# A nanobody against protein-tyrosine-phosphatase

The target is a protein-tyrosine-phosphatase; the sequence may cover one domain of it.

Target sequence: MSHIHQQPEARGRTDAFGILVVCTGNICRSPLAERLLQAGLDEASPGAFEVSSAGTFAHSGNPAQPGSLTIAAQLGVGLEDFRARQLEEEHIARADLVLVLARSHRPEVLALSPSALKRTFTLREFARILDHMPLRLQREGTWPGLVAEAYRGRQHAAASVAEHDDVTDPYRLGPGAYDQMTQEMLPSLSTIIEAAVALRAK

Starting nanobody (VHH), numbered sequentially from its first residue: EVQLVESGGGVVQPGGSLRLSCVASRIILSLRAMAWYRQTPGNQRDWLATINPLGNTNYADSVKGRFTVSRDNAKNTVYLQMNSLRPEDTALYYCRDETRNYWGQGTLVTVSS

Modelled complex:
């Protein structure tokens, strides 16, 4: 028998820090965010992160939409093997951090798992909180610690316009909506990846 | 901390060319919109060019056709290729992260005979 007690199932099997990205359909926004974030975090700290995604009203089993496939290819990540899935309570339970892509997704996450309140943020909100967080906390902390600190600091980093926390859903809206989606989403993903680089540097 | 370091400035004759570089540390340029600005003494910084993560570019009318912005993600570097330089292009040139108000220290370009 191992001298190490069994790890909790809620955090995954490898002790990797789990990040769950949530949008509505799981075919436009969250598949791209998942793969970009996983790739960037793997480069910063191999094996330390496990990123996944799900939809609040998913097109389960469908591939990512062509607009997102195009953007993924342009940014050097694979998305062709992606399949959408419906958000379930167990997905939330296994995540250490839940990033919803619109404010409307947060209550749907919490309806499935009320205990996730302190680890569920919109993507744009979480990135904004990290940008205002003291550098010492980002360099000397742990990812669970950063999440806890983000929750405590949420009120101080509130967006001046609530819509600034949403990522545009481009579904059936054409290339301009995909441009808007990337402008809203990519800087936030970059901020999260940069925080992982900062912690690794110590 | 995030740093943007511009280089490549210098003295050049009218009609000449220069390539400016902006190297970033602790910022991942591949997912951010980056821009070039310039400033003459006593004036505001003027926007010149922007490049987004997908490679789309935009230019101020004053430099369109003469200046080209590009990026090398492997080197975490943004470039400004400046051709057909004129005396009015003499300025301090800055690189900027458009999504956050981060600026470099600037690199001086002087165009004179």
């Amino acid at each position: 028998m191992s001298h190490i007690h069994q790890q909790p199932e809620a955090r995954g099997r490898t002790d990797a820090f789990g990040i769950l990205v949530v949008c509505t359909g799981n075919i436009c926004r969250s598949p791209l965010a998942e793969r970009l974030l996983q790739a960037g975090l793997d480069e910063a700290s191999p094996g330390a992160f496990e990123v996944s995604s799900a939809g609040t009203f998913a097109h389960s089993g469908n591939p990512a939409q062509p607009g997102s496939l195009t953007i993924a290819a342009q940014l050097g990540v694979g998305l062709e093997d992606f399949r959408a899935r419906q958000l379930e309570e167990e997905h939330i339970a296994r995540a250490d951090l839940v990033l919803v892509l619109a404010r409307s997704h947060r209550p749907e996450v919490l309806a499935l798992s009320p205990s996730a309140l302190k680890r569920t943020f919109t993507l744009r909100e979480f990135a904004r909180i990290l940008d205002h967080m003291p550098l010492r906390l980002q360099r000397e902390g742990t990812w669970p610690g950063l999440v806890a600190e983000a929750y405590r600091g949420r009120q101080h980093a509130a967006a001046s316009v609530a819509e600034h926390d949403d990522v545009t859903d481009p579904y059936r809206l054409g290339p301009g909506a995909y441009d808007q989606m990337t402008q809203e989403m990519l800087p936030s993903l970059s901020t999260i990846i940069e925080a992982a680089v900062a912690l690794r540097a110590k | 901390e995030v740093q943007l370091v511009e280089s490549g400035g210098g003295v050049v004759q009218p009609g000449g060319s220069l390539r400016l570089s902006c190297v970033a540390s602790r910022i991942i340029l591949s997912l951010r919109a980056m821009a070039w600005y310039r400033q003459t003494p006593g004036n505001q910084r003027d926007w010149l060019a922007t490049i987004n993560p997908l490679g789309n570019t935009n230019y101020a009318d004053s430099v369109k056709g003469r200046f080209t912005v590009s990026r090398d993600n492997a080197k975490n570097t943004v470039y400004l290729q400046m051709n057909s330089l004129r005396p009015e292009d003499t300025a301090l040139y800055y690189c900027r992260d458009e999504t956050r108000n981060y600026w470099g220290q600037g690199t001086l370009v002087t165009v004179s005979s």

The structures here are computed models, and every reported effect on binding comes from a computed interface score, not from an experiment.

## CDR1 and CDR2 beside L75 and L186

The first variant has two edits, S to F at position 30 in CDR1 and P to A at position 53 in CDR2. In the parent, here the starting design, S30 only grazes the target's L75, while P53 packs against L186. One would expect the double variant, compared with the parent, to bind the target more tightly. F30 now packs against L36, A39, G40, L75 and V77, while A53 has only slight contact with L75 and L186. The broad new apolar contact at position 30 probably helps, though the two edits were not separated. Both carry forward into the new parent.

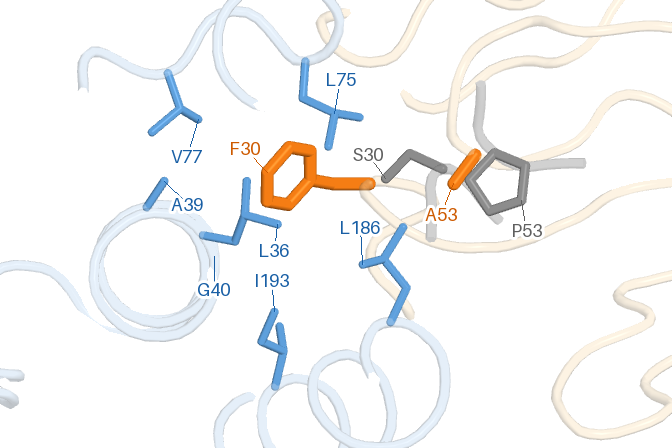
Close-up of S to F at position 30 and P to A at position 53, with the old side chains gray, the new ones orange and target residues including L36, L75, V77 and L186 blue. These views use one predicted model apiece and draw its polar contacts as dashes; the text follows the consensus of the predictions, so the two can differ.

The next edit is L to S at position 31, also in CDR1. L31 packs against four target leucines: L36, L75, L186 and L189. The edit is predicted to leave the binder much weaker. The model gives no trustworthy placement for S31, so its contacts can't be read. A small polar side chain is likely a poor replacement among leucines. The parent stays.

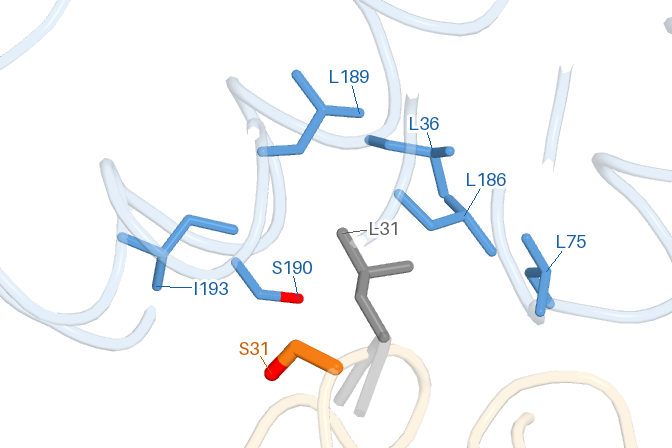
Close-up of L to S at position 31, with target residues including L36, L75, L186 and L189.

Another variant pairs I to S at position 28 with L to I at position 31. I28 packs against the target's E43, A44, I193 and V197, and L31 against the same four leucines. Mutation: I28 to S, L31 to I | predicted binding call: weakened relative to the parent. S28 keeps only a hydrogen bond to E43, I31 reaches just L186 and L189, and the binder's R32 loses its salt bridge with E194. Lost apolar contact is a plausible cause, but the pair doesn't show which edit matters more. Neither is kept.

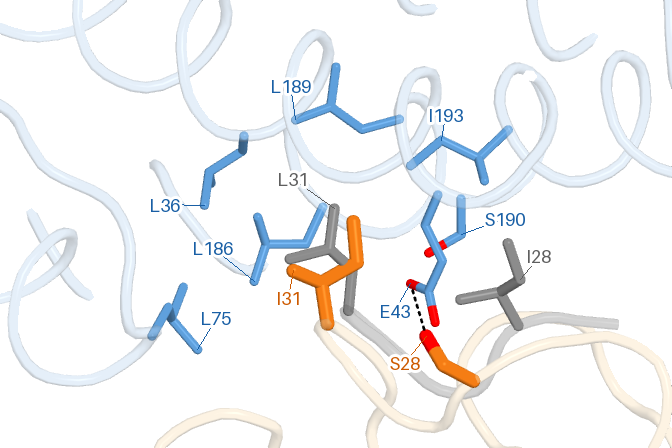
Close-up of I to S at position 28 and L to I at position 31, with target residues including E43, L75, L186 and L189.

Next comes L to M at position 31 alone, replacing the leucine that touches L36, L75, L186 and L189. One would expect this variant, compared with the parent, to bind the target more weakly. M31 packs against the same four leucines, so the contacts do not explain the predicted loss. L31 remains.

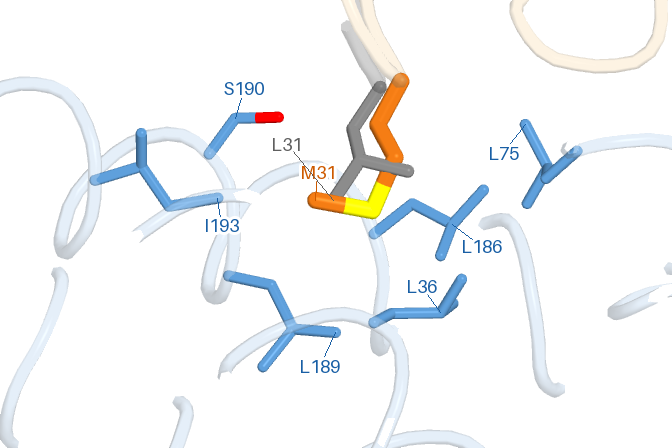
Close-up of L to M at position 31, with target residues including L36, L75, L186 and L189.

L to I at position 31 is then tried by itself, against the same leucine contacts. The model expects it to leave a weaker binder. I31 packs against L75, L186, L189 and S190 but no longer L36, and F30 loses L75. Isoleucine is as apolar as leucine but differently branched, so shape may be the issue. This edit alone is enough for a predicted loss, which leaves the earlier contribution of S28 open. The parent is unchanged.

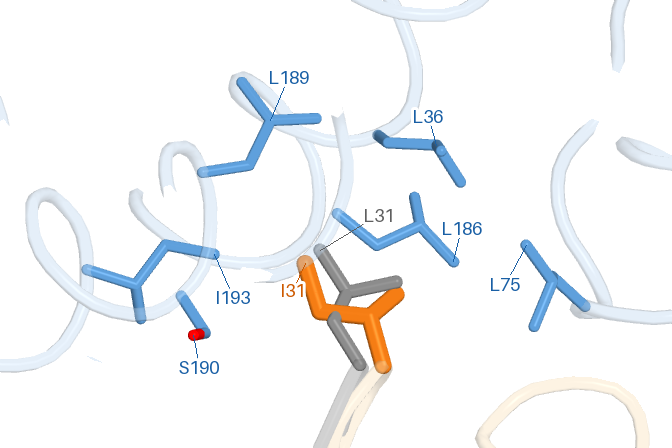
Close-up of L to I at position 31, with target residues including L36, L75, L186 and L189.

In CDR2, the edit is L to E at position 54, where the leucine packs against the target's L75. Mutation: L54 to E | predicted binding call: greatly weakened relative to the parent. E54 has no dependable modelled position. A negative charge facing an apolar leucine is a likely reason. L54 stays.

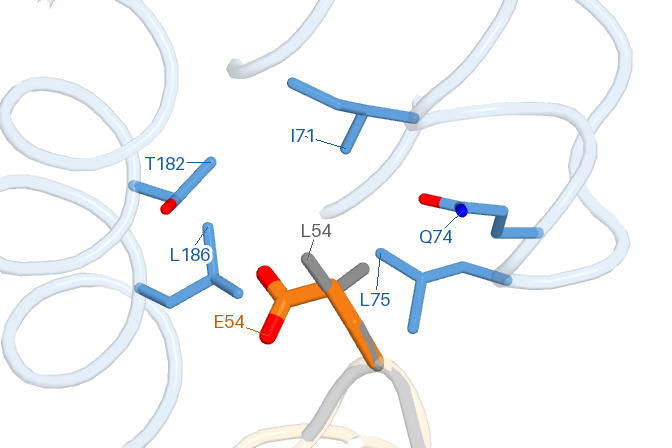
Close-up of L to E at position 54, laid onto the parent's pose, with target residues including I71, Q74 and L75.

## CDR3 and CDR1 beside the target's acids

This variant combines A to I at position 53 in CDR2 with R to H at position 100 in CDR3. A53 lightly touches L75 and L186; R100 forms salt bridges with the target's D131 and E194. One would expect the double variant, compared with the parent, to bind the target much more weakly. I53 does pack against L186, but H100 only brushes E194 and both salt bridges are gone. That lost charge pairing may outweigh the added contact, though the edits were not tested apart. Both are dropped.

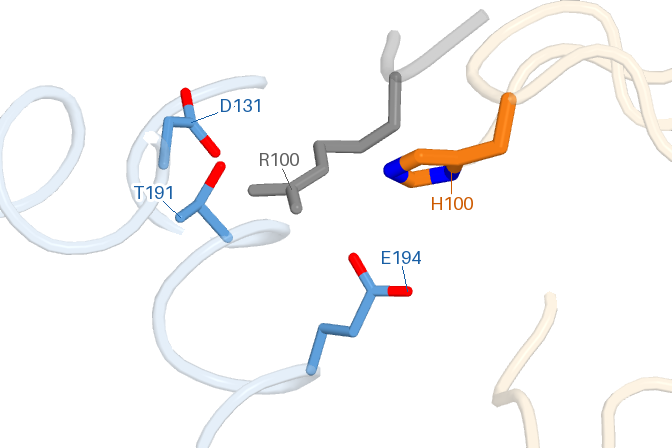
Close-up of R to H at position 100, with target residues D131, T191 and E194.

L to I at position 31 returns, now with R to L at position 100. The old residues are the leucine among L36, L75, L186 and L189 and the arginine paired with D131 and E194. Together the edits are predicted to leave the binder much weaker. Neither new side chain is placed with confidence. Since I31 alone gave a smaller predicted drop, L100 probably adds to the loss: an apolar side chain cannot pair with the two acids. The parent holds.

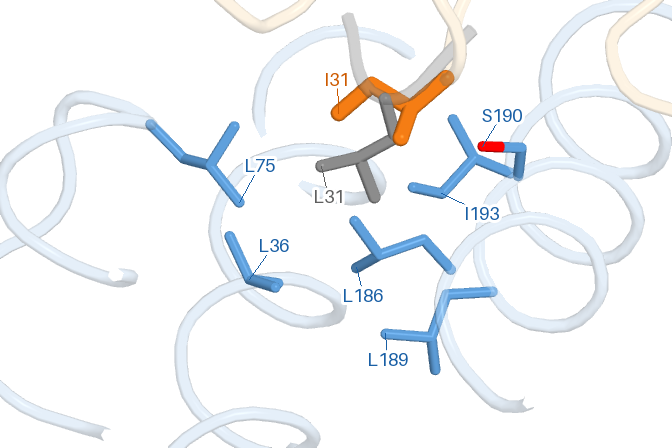
Close-up of L to I at position 31, with target residues including L36, L75, L186 and L189.

Back in CDR1, the edit is F to R at position 30, replacing the ring that packs against L36, A39, G40, L75 and V77. Mutation: F30 to R | predicted binding call: greatly weakened relative to the parent. R30 gains a salt bridge with E43 but keeps packing only against L75. The new charge pair seemingly does not repay the lost apolar contact. F30 is retained.

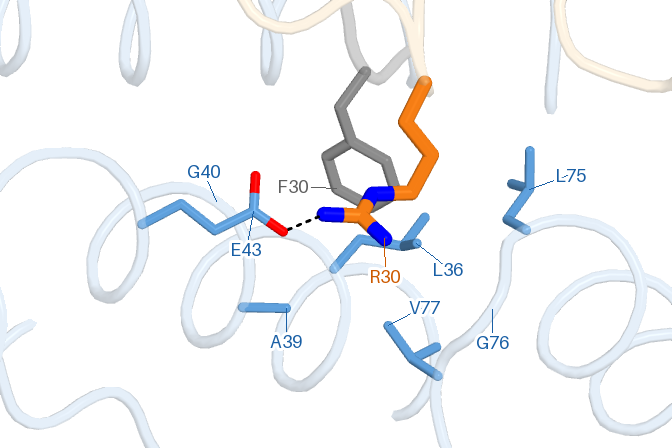
Close-up of F to R at position 30, with target residues including L36, E43, L75 and V77.

R to K at position 100 swaps one positive side chain for another at the salt bridges with D131 and E194. One would expect this variant, compared with the parent, to bind the target more tightly. K100 keeps both salt bridges and packs against D131, while R32 loses a hydrogen bond to S190. Keeping the positive charge fits the acidic surroundings, but the contacts don't show why lysine is favored over arginine. K100 joins the new parent.

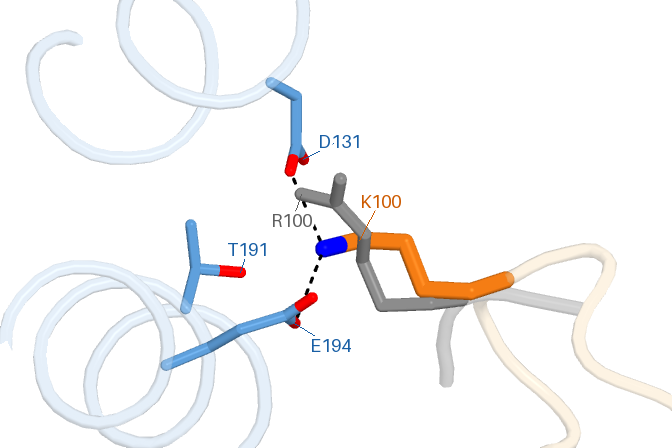
Close-up of R to K at position 100, with target residues D131, T191 and E194.

Nearby in CDR3, the edit is Y to L at position 102. Y102 hydrogen-bonds to E194 and packs against it. The edit is predicted to leave a weaker binder. L102 has no lasting contact with the target, and, being apolar, cannot replace the hydrogen bond. Y102 stays.

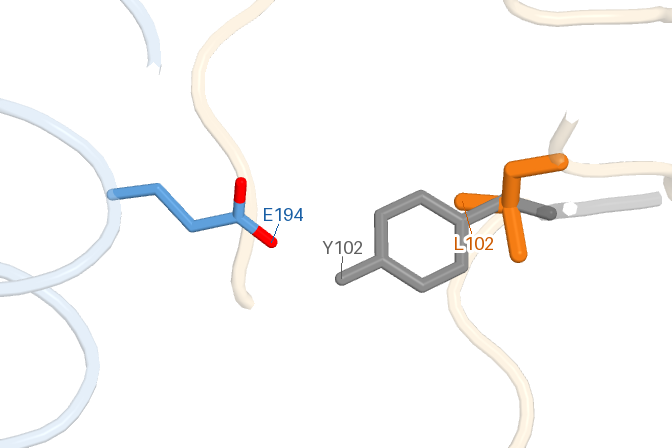
Close-up of Y to L at position 102, with target residue E194.

The same tyrosine, with the same two contacts to E194, is next changed from Y to V at position 102. Mutation: Y102 to V | predicted binding call: weakened relative to the parent. V102 also lacks steady target contact, and L31 loses L36. Again, a side chain that cannot hydrogen-bond is a likely part of the cause. The parent remains.

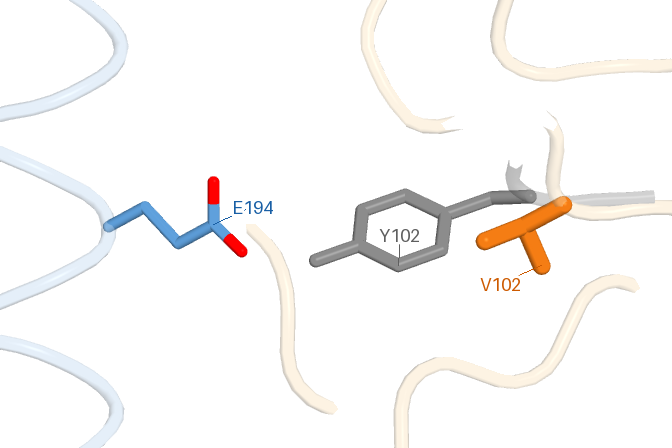
Close-up of Y to V at position 102, with target residue E194.

## The CDR1 loop against L36, E43 and L75

L to F at position 29 changes a CDR1 residue that makes no steady contact with the target. One would expect this variant, compared with the parent, to bind the target much more weakly. F29 doesn't reach the target either, but I28 loses E43 and A44, and F30 loses L36. The bulkier ring may disturb its neighbors. L29 is kept.

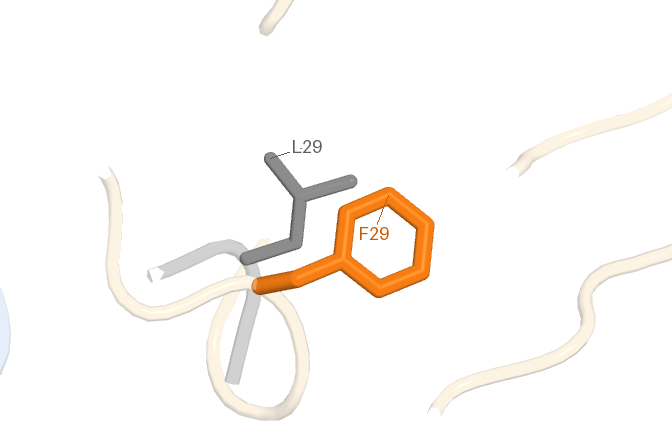
Close-up of L to F at position 29, with no target residue close enough to be drawn.

Two edits follow together: I to R at position 28 and F to K at position 30. I28 packs against E43, A44 and V197; F30 against L36, A39, G40, L75 and V77. The pair is predicted to leave the binder much weaker. R28 forms a salt bridge with E43, and K30 packs against L75 and hydrogen-bonds to its backbone, but Y102 loses E194. Polar gains probably don't offset the lost apolar packing; each edit's share is unknown. Neither carries forward.

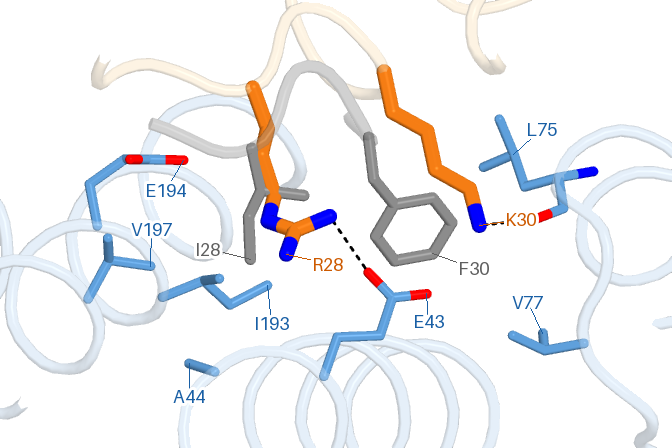
Close-up of I to R at position 28 and F to K at position 30, with target residues including E43, A44, L75 and V197.

The next pair is R to S at position 26 and L to E at position 31. R26 lightly touches V197 and A201, while L31 sits against L36, L75, L186 and L189. Mutation: R26 to S, L31 to E | predicted binding call: greatly weakened relative to the parent. Neither new side chain has a reliable position. A negative charge beside four leucines is a likely problem, though the effect of S26 is not isolated. Both originals stay.

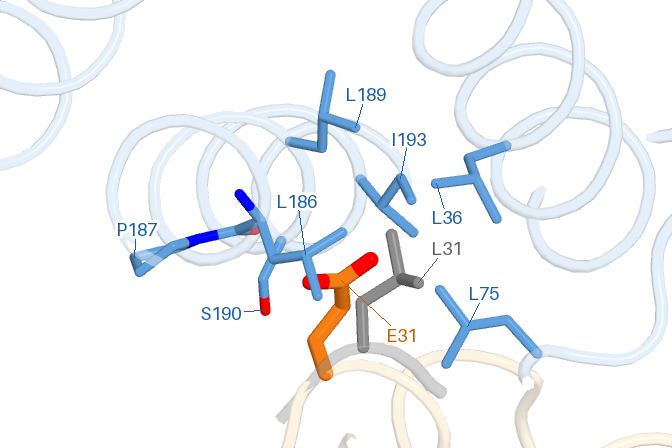
Close-up of L to E at position 31, with target residues including L36, L75, L186 and L189.

I to V at position 28 now comes with F to R at position 30. The isoleucine touches E43, A44 and V197, and the phenylalanine spans L36 to V77. One would expect the double variant, compared with the parent, to bind the target much more weakly. V28 shifts to I193 and E194, R30 keeps only a salt bridge with E43, and K100 loses its salt bridge with E194. R30 alone fared similarly in the earlier parent, so losing the ring probably matters; the effect of V28 stays unclear. The parent stands.

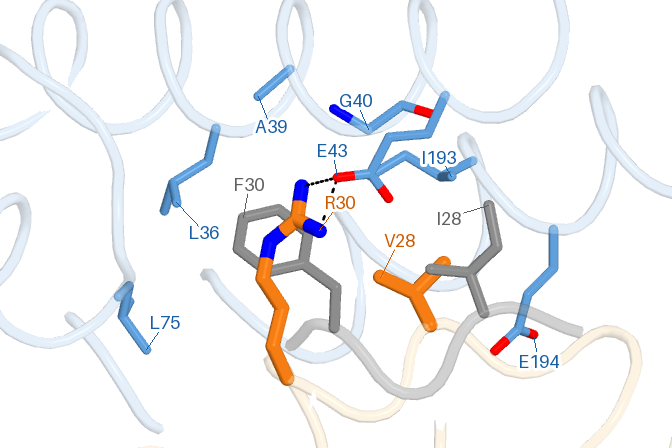
Close-up of I to V at position 28 and F to R at position 30, with target residues including L36, E43, L75 and E194.

F to A at position 30 trims the same ring, with its contacts to L36, A39, G40, L75 and V77. The edit is predicted to leave a much weaker binder. A30 barely reaches L75, the binder's pose shifts, and I28 loses E43, A44 and V197. Alanine is apolar but probably too small to fill the space. F30 remains.

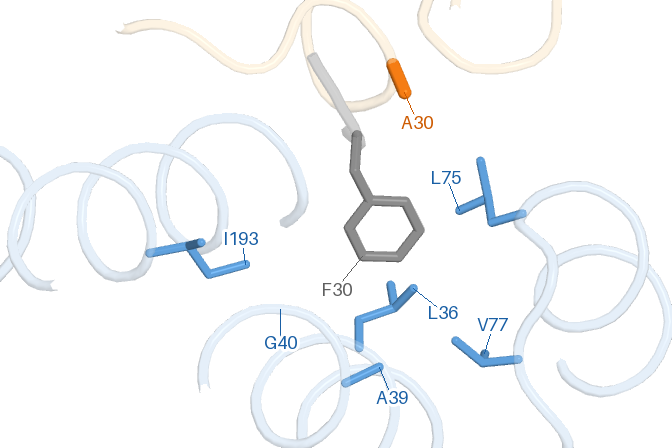
Close-up of F to A at position 30, with target residues including L36, A39, L75 and V77.

F to W at position 30 instead enlarges the aromatic side chain at that same site. Mutation: F30 to W | predicted binding call: greatly weakened relative to the parent. W30 still packs against L36, A39, L75 and V77 and adds a hydrogen bond to E43, but L31 loses L36 and L75. The larger ring may crowd its neighbor. The edit is not kept.

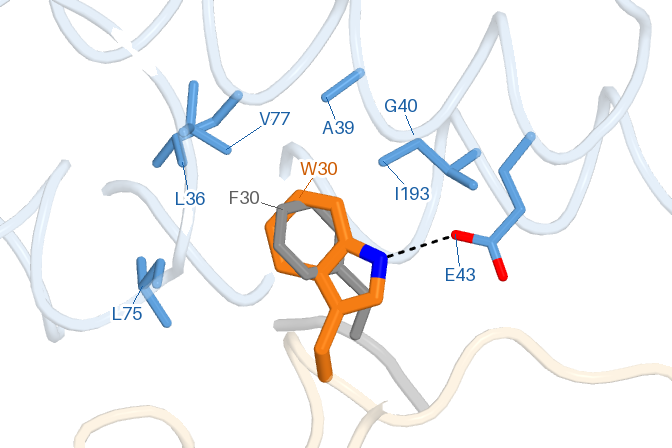
Close-up of F to W at position 30, with target residues including L36, E43, L75 and V77.

The overall best is therefore the parent with F30, A53 and K100, predicted to bind far more strongly than the starting design.

Final sequence: EVQLVESGGGVVQPGGSLRLSCVASRIILFLRAMAWYRQTPGNQRDWLATINALGNTNYADSVKGRFTVSRDNAKNTVYLQMNSLRPEDTALYYCRDETKNYWGQGTLVTVSS

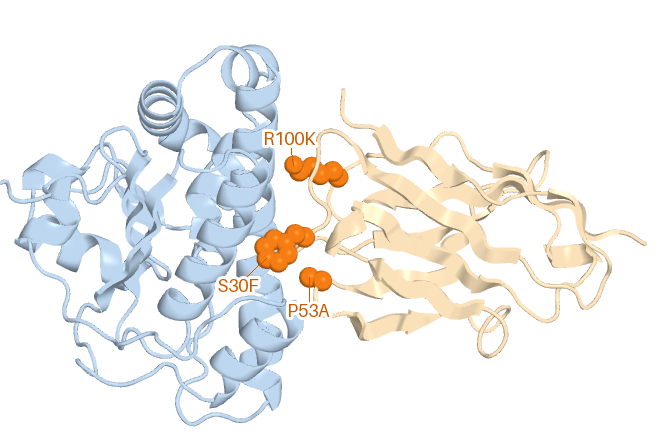
The whole final complex, with the target pale blue, the binder pale orange and the side chains that differ from the start shown as orange spheres.

## What this target wants from a binder

The predictions favor an apolar CDR1 surface against the target's leucines. Position 30 suits phenylalanine: alanine, arginine and tryptophan each score worse alone, as does lysine alongside another edit. Position 31 suits leucine, since even methionine and isoleucine cost predicted binding. L54 adds apolar contact with L75, where glutamate is disfavored.

Around D131 and E194, the predictions favor a positive side chain at position 100, with lysine ahead of arginine. Y102 supports this area through E194, and R32, never edited, also forms a salt bridge there.

Avoid placing acids beside the leucines, or trading the ring at position 30 for a charge that pairs with E43. Leucine is also the safer choice at position 29, despite its lack of target contact. Positions 28 and 53 were edited only in combination, so their own preferences remain uncertain.